# Nanobody variants against a BadM/Rrf2 family transcriptional regulator

Target, a BadM/Rrf2 family transcriptional regulator: MKLTRYTDYALRVIIYLGSRDDGLSSIAEISALYDISRNNLMKVVQDLAHLGYVEAIRGRSGGIRLGRPARDINLGTLIRHTEKNQKLVDCTQCVIAPVCGLPGVLSEATRAFFAVLDKYTLADLLVQRRHFNDLLIFSDQ

Starting nanobody, numbered sequentially along the chain: QLQLVESGGGLVQAGGSMRLSCAASRNIYALIMQWHRQAPGKQRELVAKINGTDTDYADSVKGRFTISRDNTKNTVYLQMNSLKVEDTAVYYCAAAPPFSTKVYWGQGTQVTVSS

In silico complex, binder last:
Amino acid sequence: MKLTRYTDYALRVIIYLGSRDDGLSSIAEISALYDISRNNLMKVVQDLAHLGYVEAIRGRSGGIRLGRPARDINLGTLIRHTEKNQKLVDCTQCVIAPVCGLPGVLSEATRAFFAVLDKYTLADLLVQRRHFNDLLIFSDQ
Amino acid sequence: QLQLVESGGGLVQAGGSMRLSCAASRNIYALIMQWHRQAPGKQRELVAKINGTDTDYADSVKGRFTISRDNTKNTVYLQMNSLKVEDTAVYYCAAAPPFSTKVYWGQGTQVTVSS
């Protein structure tokens, strides 16, 4: 199963902001670090701010930060918002859709996927980040 | 883009001290910063890393090397004390944003320890 590009960008923003403990970040710095266009990040940040995951501070010393504590950001809830109830198959053109069991089975699989994500918060990921990075060996590029 | 520029390398006598600097072109607070080294004919190895306030070191340099950073200057340091001939290598600064496979590397600075 592949998450959308939008969800990938949202997760990178949230994880980056959660890794800061003292200040504000800019869309420009996240854009440069992850090699993501400013326009795409602006859209993502705007939506995350509307949902309360990000706080935008205006002014000369402004920027963005987490809008709520990392421990209060549930991953299942966040990804449901960013995936917009994505269906695994498009049955609108399928002649046998009324009697086909495939959409029901895939819906069950989708619910199981989110049930696993519901167990984790951003705070849980930030702890595993240290462990995960300790296991990774930087490779020559 | 993130650019990393190492400085402070050179020739030093065994038992001496040296401090390497790595200047970043952007804020480094949320980044995982590391020092690596590559001796002639050997693979590049991790020397030290700093993630937030947590530091970690290769066993061969524990007690002799200290990694630190100044977030206001976007600079990471490697203080190297009690240098040995086997510390001779090109030292590289590296940075990664969290949960990214992308690693930014500096060009390296040569450290040569003479007996």
């Amino acid at each position: 199963m592949k998450l959308t590009r939008y969800t990938d960008y949202a997760l990178r923003v949230i994880i980056y902001l959660g890794s800061r403990d003292d200040g504000l970040s800019s869309i420009a710095e996240i854009s440069a670090l992850y090699d993501i266009s400013r326009n795409n990040l602006m859209k993502v940040v705007q939506d995350l701010a509307h949902l309360g995951y990000v706080e935008a501070i205006r002014g000369r010393s402004g920027g963005i930060r987490l809008g709520r504590p990392a421990r209060d950001i549930n991953l299942g809830t966040l990804i449901r918002h960013t995936e917009k109830n994505q269906k695994l198959v498009d049955c609108t053109q399928c002649v046998i859709a009324p009697v086909c069991g495939l959409p029901g089975v895939l819906s069950e699989a989708t619910r199981a996927f989110f049930a696993v994500l519901d167990k984790y918060t951003l705070a849980d990921l930030l702890v595993q980040r240290r462990h995960f990075n300790d296991l990774l060996i930087f490779s020559d590029q | 883009q993130l650019q990393l520029v190492e400085s402070g390398g050179g020739l030093v006598q065994a038992g001496g001290s040296m401090r390497l600097s790595c200047a970043a072109s952007r804020n480094i607070y949320a980044l995982i910063m590391q020092w690596h080294r590559q001796a002639p004919g050997k693979q590049r190895e991790l020397v030290a890393k700093i993630n937030g306030t947590d530091t970690d070191y290769a066993d061969s340099v524990k007690g002799r090397f200290t990694i630190s950073r100044d977030n206001t200057k976007n600079t990471v340091y490697l203080q190297m004390n009690s240098l040995k001939v086997e510390d001779t290598a090109v030292y590289y600064c590296a940075a990664a944003p969290p949960f990214s496979t992308k690693v930014y590397w500096g060009q390296g600075t040569q450290v040569t320890v003479s007996s």

All structures and binding outcomes here were computed rather than measured.

## 1. A30Q and A96I

Binder A30, in CDR1, lay against target Y16, S19 and R20, while A96, in CDR3, had no steady contact. With A30Q and A96I, predicted affinity fell, and the start remained the working design. No reliable pose emerged. Either larger side chain may have caused crowding.

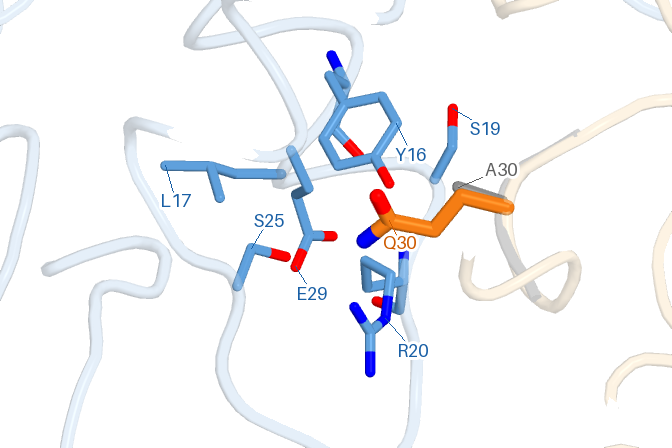
A30Q, overlaid on the earlier pose near target Y16, S19 and R20, with the old side chain gray, the new one orange and target residues blue. Throughout, dashed lines are the polar contacts of just the one model drawn; the description keeps to bonds found in a majority of the models.

## 2. Y29R and K102P

Y29R replaced a CDR1 ring resting on target R20, and K102P a CDR3 lysine without a lasting partner. The variant was inferior by the score and was dropped. Its placement was uncertain; arginine may have suited R20 poorly, or proline may have distorted CDR3.

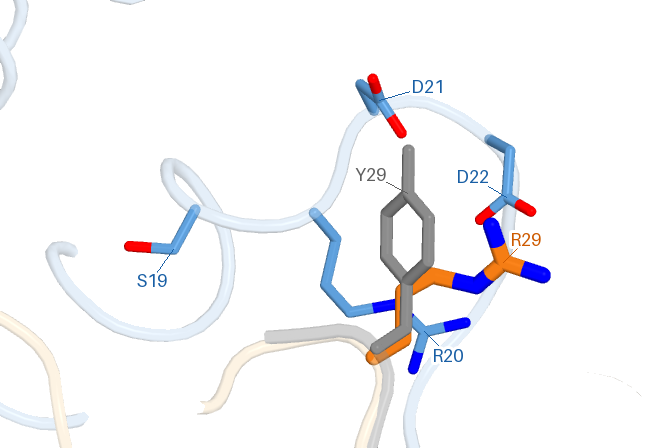
Y29R, overlaid on the earlier pose beside target R20, D21 and D22.

## 3. P97K and P98M

In CDR3, P97 touched target L33 and Y34, while P98 met I15, Y16 and R129 and made a backbone hydrogen bond to Y34. The modelled interface deteriorated with P97K and P98M, so both prolines stayed. No dependable pose was found, perhaps because the loop had lost the rigidity that proline rings provide.

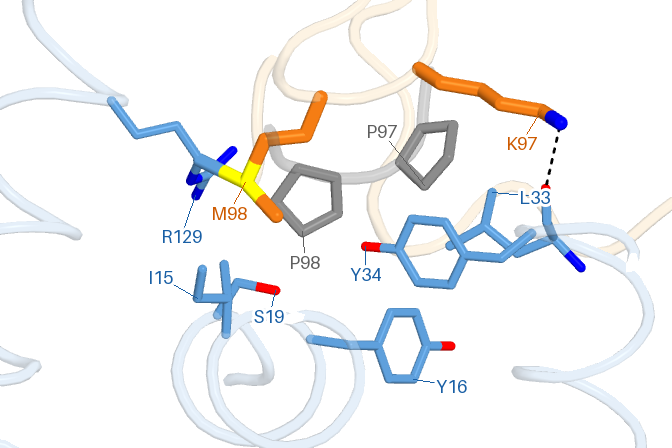
P97K and P98M with target I15, Y16, L33, Y34 and R129.

## 4. S100N and Y104F

S100N enlarged a CDR3 residue lying on target Y34, and Y104F removed a hydroxyl bonded to the target L33 backbone. The variant was predicted to bind more weakly and was set aside. Without a trustworthy pose, the contacts could not show which mutation was responsible.

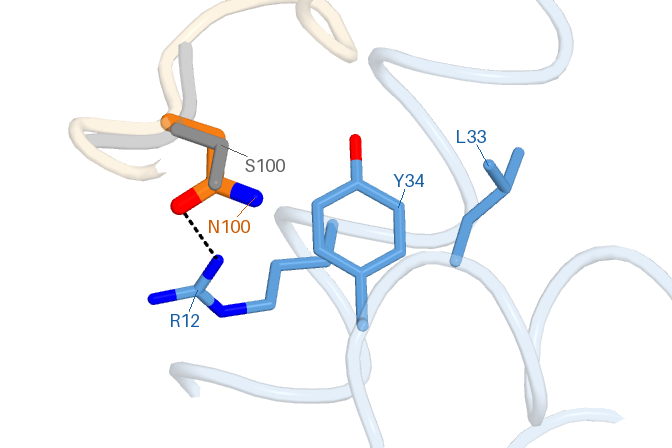
S100N near target R12, L33 and Y34.

## 5. I32L

I32L moved the branch point of a CDR1 side chain that touched target N133. Predicted affinity rose, and this became the working design.

L32 retained N133 and also reached target L136 and F138. Elsewhere, binder Q34 gained hydrogen bonds to the L136 and F138 backbones, and framework R44 met target D140. Binder K49 lost its salt bridge to D134, and binder N51 its hydrogen bond to R129. Leucine's shape probably fitted this hydrophobic stretch well enough to outweigh those losses.

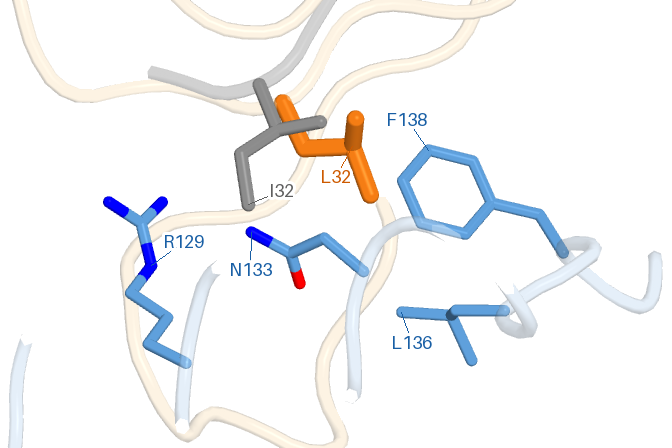
I32L with target N133, L136 and F138.

## 6. R26K and A30V

R26K altered a CDR1 residue lying along target E29 and A32. A30V enlarged the alanine that touched target Y16 and S19 and formed a backbone hydrogen bond to R129. Predicted affinity fell sharply, and neither was kept. The binder could not be placed reliably. As in trial 1, limited room at position 30 was plausible, but a second mutation again obscured the cause.

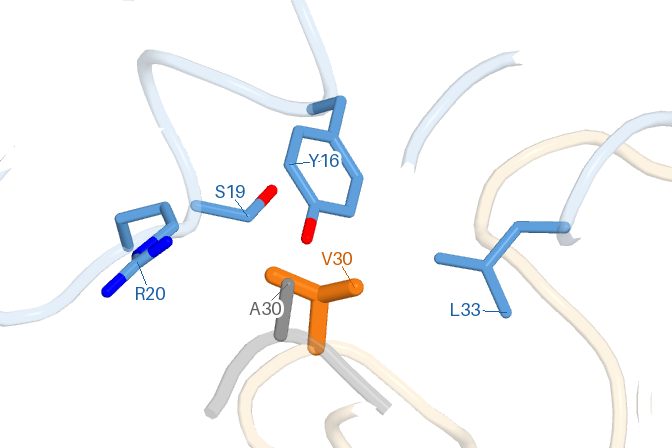
A30V among target Y16, S19, R20 and L33.

## 7. Y29W and N51G

Binder Y29 rested on target R20, while N51, in CDR2, only grazed R129 and N133. Together, Y29W and N51G were far inferior by the score and were discarded. No convincing pose resulted. The indole may have been too bulky, or glycine may have loosened CDR2.

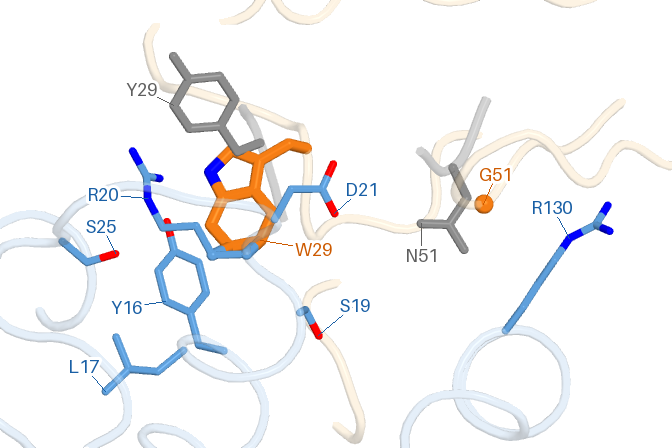
Y29W and N51G with target Y16, R20, D21 and R130.

## 8. P98F and Y104F

Binder P98 contacted target Y16, S19 and R129, with a backbone hydrogen bond to Y34, and binder Y104 bonded to the A32 and L33 backbones. With P98F and Y104F the modelled interface deteriorated greatly, leaving the working design unchanged. The pose was unresolved. A large ring replacing proline could have disrupted CDR3, although that mutation was not isolated.

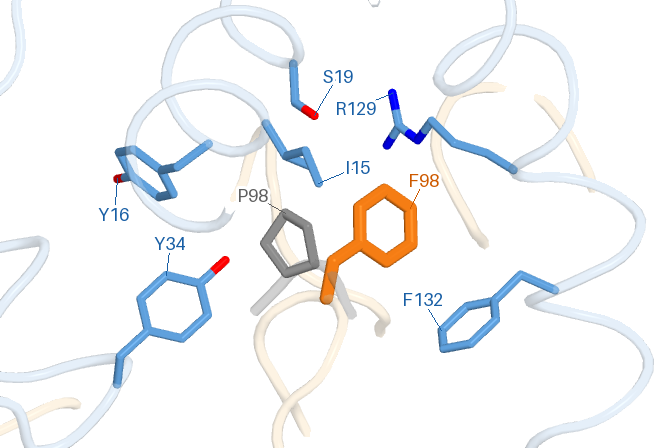
P98F near target Y16, S19, Y34 and R129.

## 9. N51D and Y104R

N51D put a negative charge where the binder had brushed target R129 and N133. Y104R replaced the tyrosine bonded to the target backbone at A32 and L33. The variant was predicted to bind much more tightly, and both mutations were carried forward.

D51 formed a salt bridge with R129 and a hydrogen bond to N133. R104 kept only the bond to A32, and binder Q1 lost its backbone hydrogen bond with that residue. The new charge pair, made with almost no change in size, offered a likely explanation, but the two contributions were not separated.

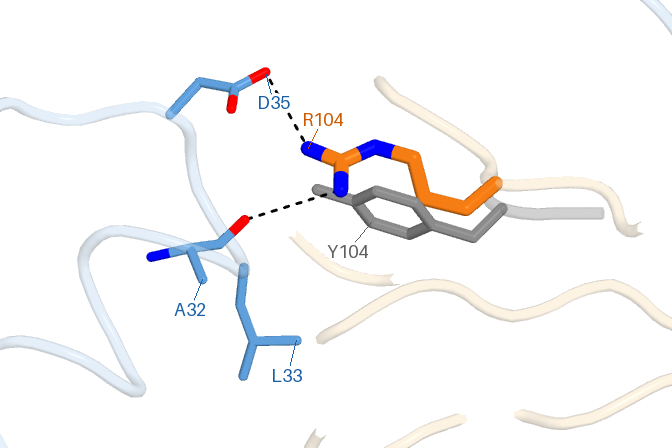
Y104R beside target A32, L33 and D35.

## 10. Q34G and F99V

Binder Q34 lay against target F138. F99, in CDR3, contacted target I15, L125 and R129 and made a backbone hydrogen bond to R12. Predicted affinity decreased steeply with Q34G and F99V, and the pair was dropped. New contacts could not be assigned with confidence. Both mutations shrank side chains and may have left gaps in the packing.

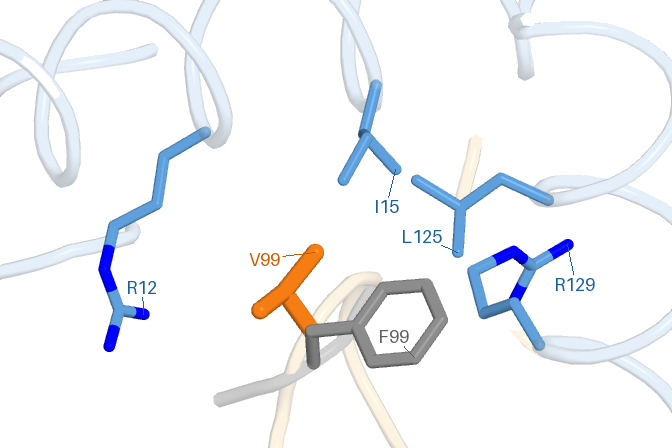
F99V with target R12, I15, L125 and R129.

## 11. K49Y and D51N

In CDR2, K49Y replaced a lysine bonded to the target N133 backbone, and D51N reverted the residue engaging R129 and N133. By the score the variant was far inferior, and the working design stood. It had no reliable pose. Losing the charge that paired with R129 would fit trial 9, though the bulk of Y49 could also have mattered.

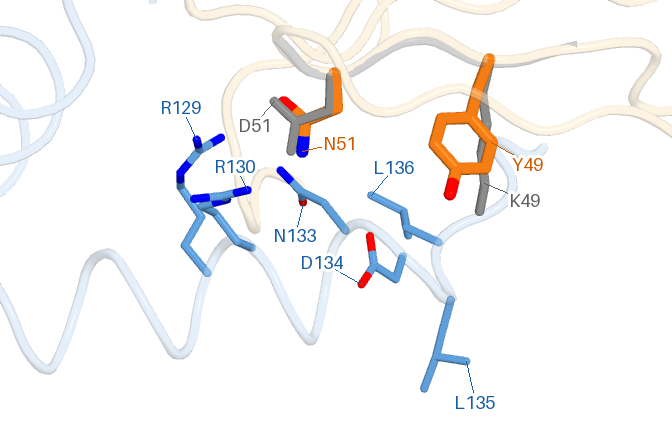
K49Y and D51N, overlaid on the earlier pose near target R129, N133 and D134.

## 12. D51Y and F99I

D51Y removed the binder carboxylate that met target R129 and N133, while F99I removed the ring against I15, L125 and R129. Much weaker binding was predicted, so neither was retained. The binding geometry was uncertain. Disturbing both charge pairing and packing around R129 may have been costly.

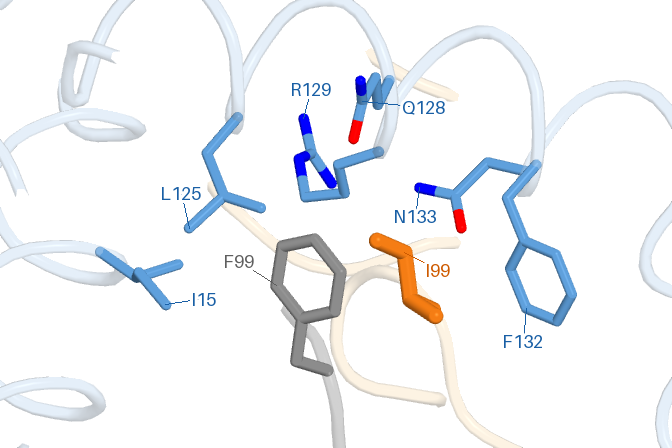
F99I, overlaid on the earlier pose among target I15, L125, R129 and F132.

## 13. Y29R

Y29R was next tested alone, with the binder tyrosine now touching target S19, R20 and D21. Predicted affinity decreased, and Y29 stayed. R29 formed salt bridges with target D21 and D22 and lay against D22, but no longer packed on S19 or R20. Charge pairs on a loop, where water can compete, may have been worth less than the ring's packing.

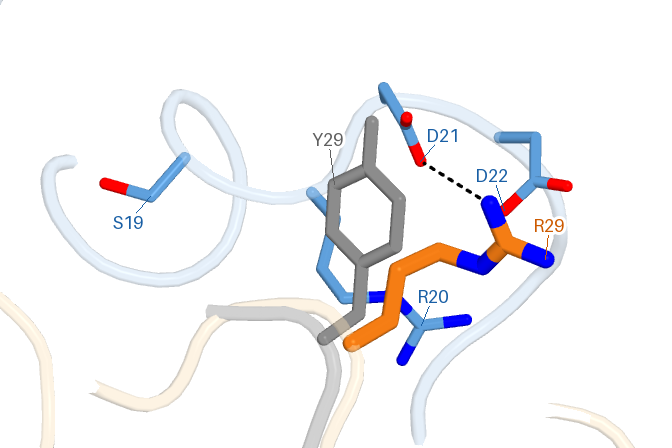
Y29R with target S19, R20, D21 and D22.

## 14. A94L and F99L

In CDR3, A94 touched target F138, and F99 still sat against I15, L125 and R129. A94L with F99L made the modelled interface deteriorate severely, and the variant was discarded. No credible pose was obtained. Valine, isoleucine and leucine at position 99 had all accompanied large losses, suggesting a preference for the aromatic ring, although each came with another mutation.

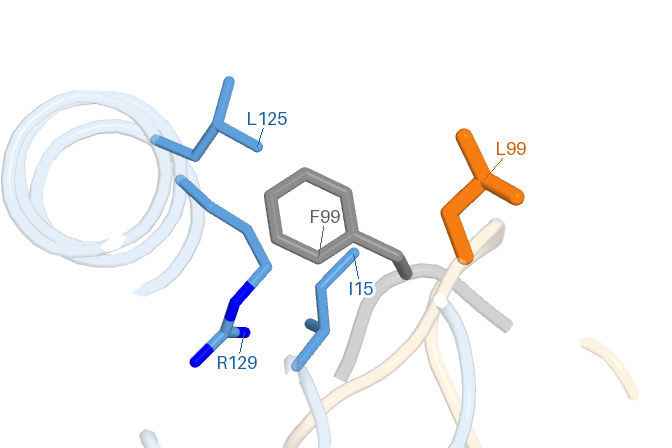
F99L near target I15, L125 and R129.

## 15. Q34M and R104F

Q34M replaced the binder glutamine against target F138, and R104F the arginine bonded to the target A32 backbone. The variant was superior by the score and became the working design.

M34 packed against target I137, and F104 against L33. Binder Y29, D51 and V103 gained packing on target D22, R129 and L136, respectively. Binder Y29 lost contact with S19 and binder H36 with F138, while K49 lost its bond to the N133 backbone. Matching nonpolar side chains to nonpolar partners probably helped, though neither mutation could be credited alone. The acceptance of F104 also suggested that its companion mutations had contributed to the losses in trials 4 and 8.

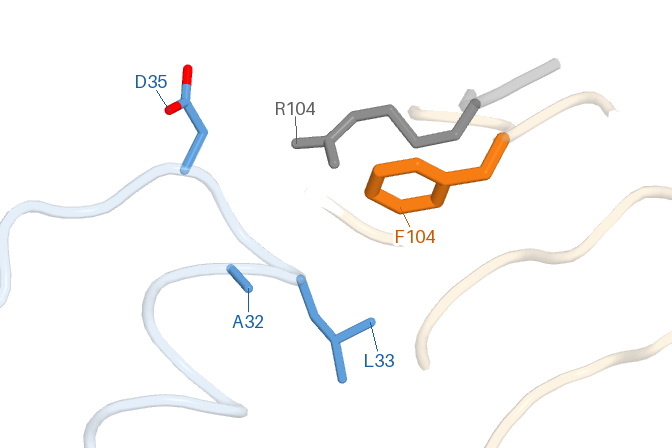
R104F beside target A32, L33 and D35.

## The final design and what the target favors

The best design came from trial 15. It carried I32L, Q34M, N51D and Y104F relative to the start and was predicted to bind far more tightly, with a confidently modelled interface.

Final sequence: QLQLVESGGGLVQAGGSMRLSCAASRNIYALLMMWHRQAPGKQRELVAKIDGTDTDYADSVKGRFTISRDNTKNTVYLQMNSLKVEDTAVYYCAAAPPFSTKVFWGQGTQVTVSS

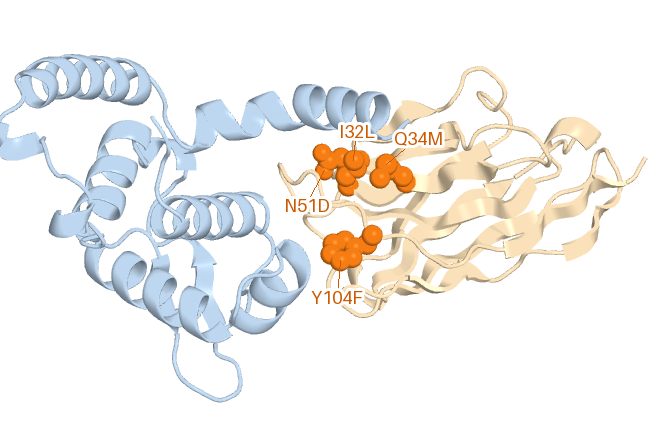
The final complex, with the target pale blue, the binder pale orange and side chains differing from the start as orange spheres.

The predictions favored a largely nonpolar CDR3. Binder P97 covered target L33 and Y34, P98 met Y16, S19 and R129, and the F99 ring lay among I15, L125, L126, Q128, R129 and F132. Position 104 accommodated either a hydrogen-bond donor toward the target backbone or, in the best design, phenylalanine against L33.

In CDR1, they favored tyrosine at 29 against the target R20–D22 loop, a small alanine at 30, leucine at 32 beside N133 and methionine at 34 against I137. In CDR2, they favored complementary charges, with binder D51, D54 and K49 pairing with target R129, R130 and D134, respectively.

The predictions argued against arginine at 29 and, less certainly because the mutations came in pairs, against enlarging position 30, replacing the CDR3 prolines, removing the acid at 51 or exchanging F99 for an aliphatic residue.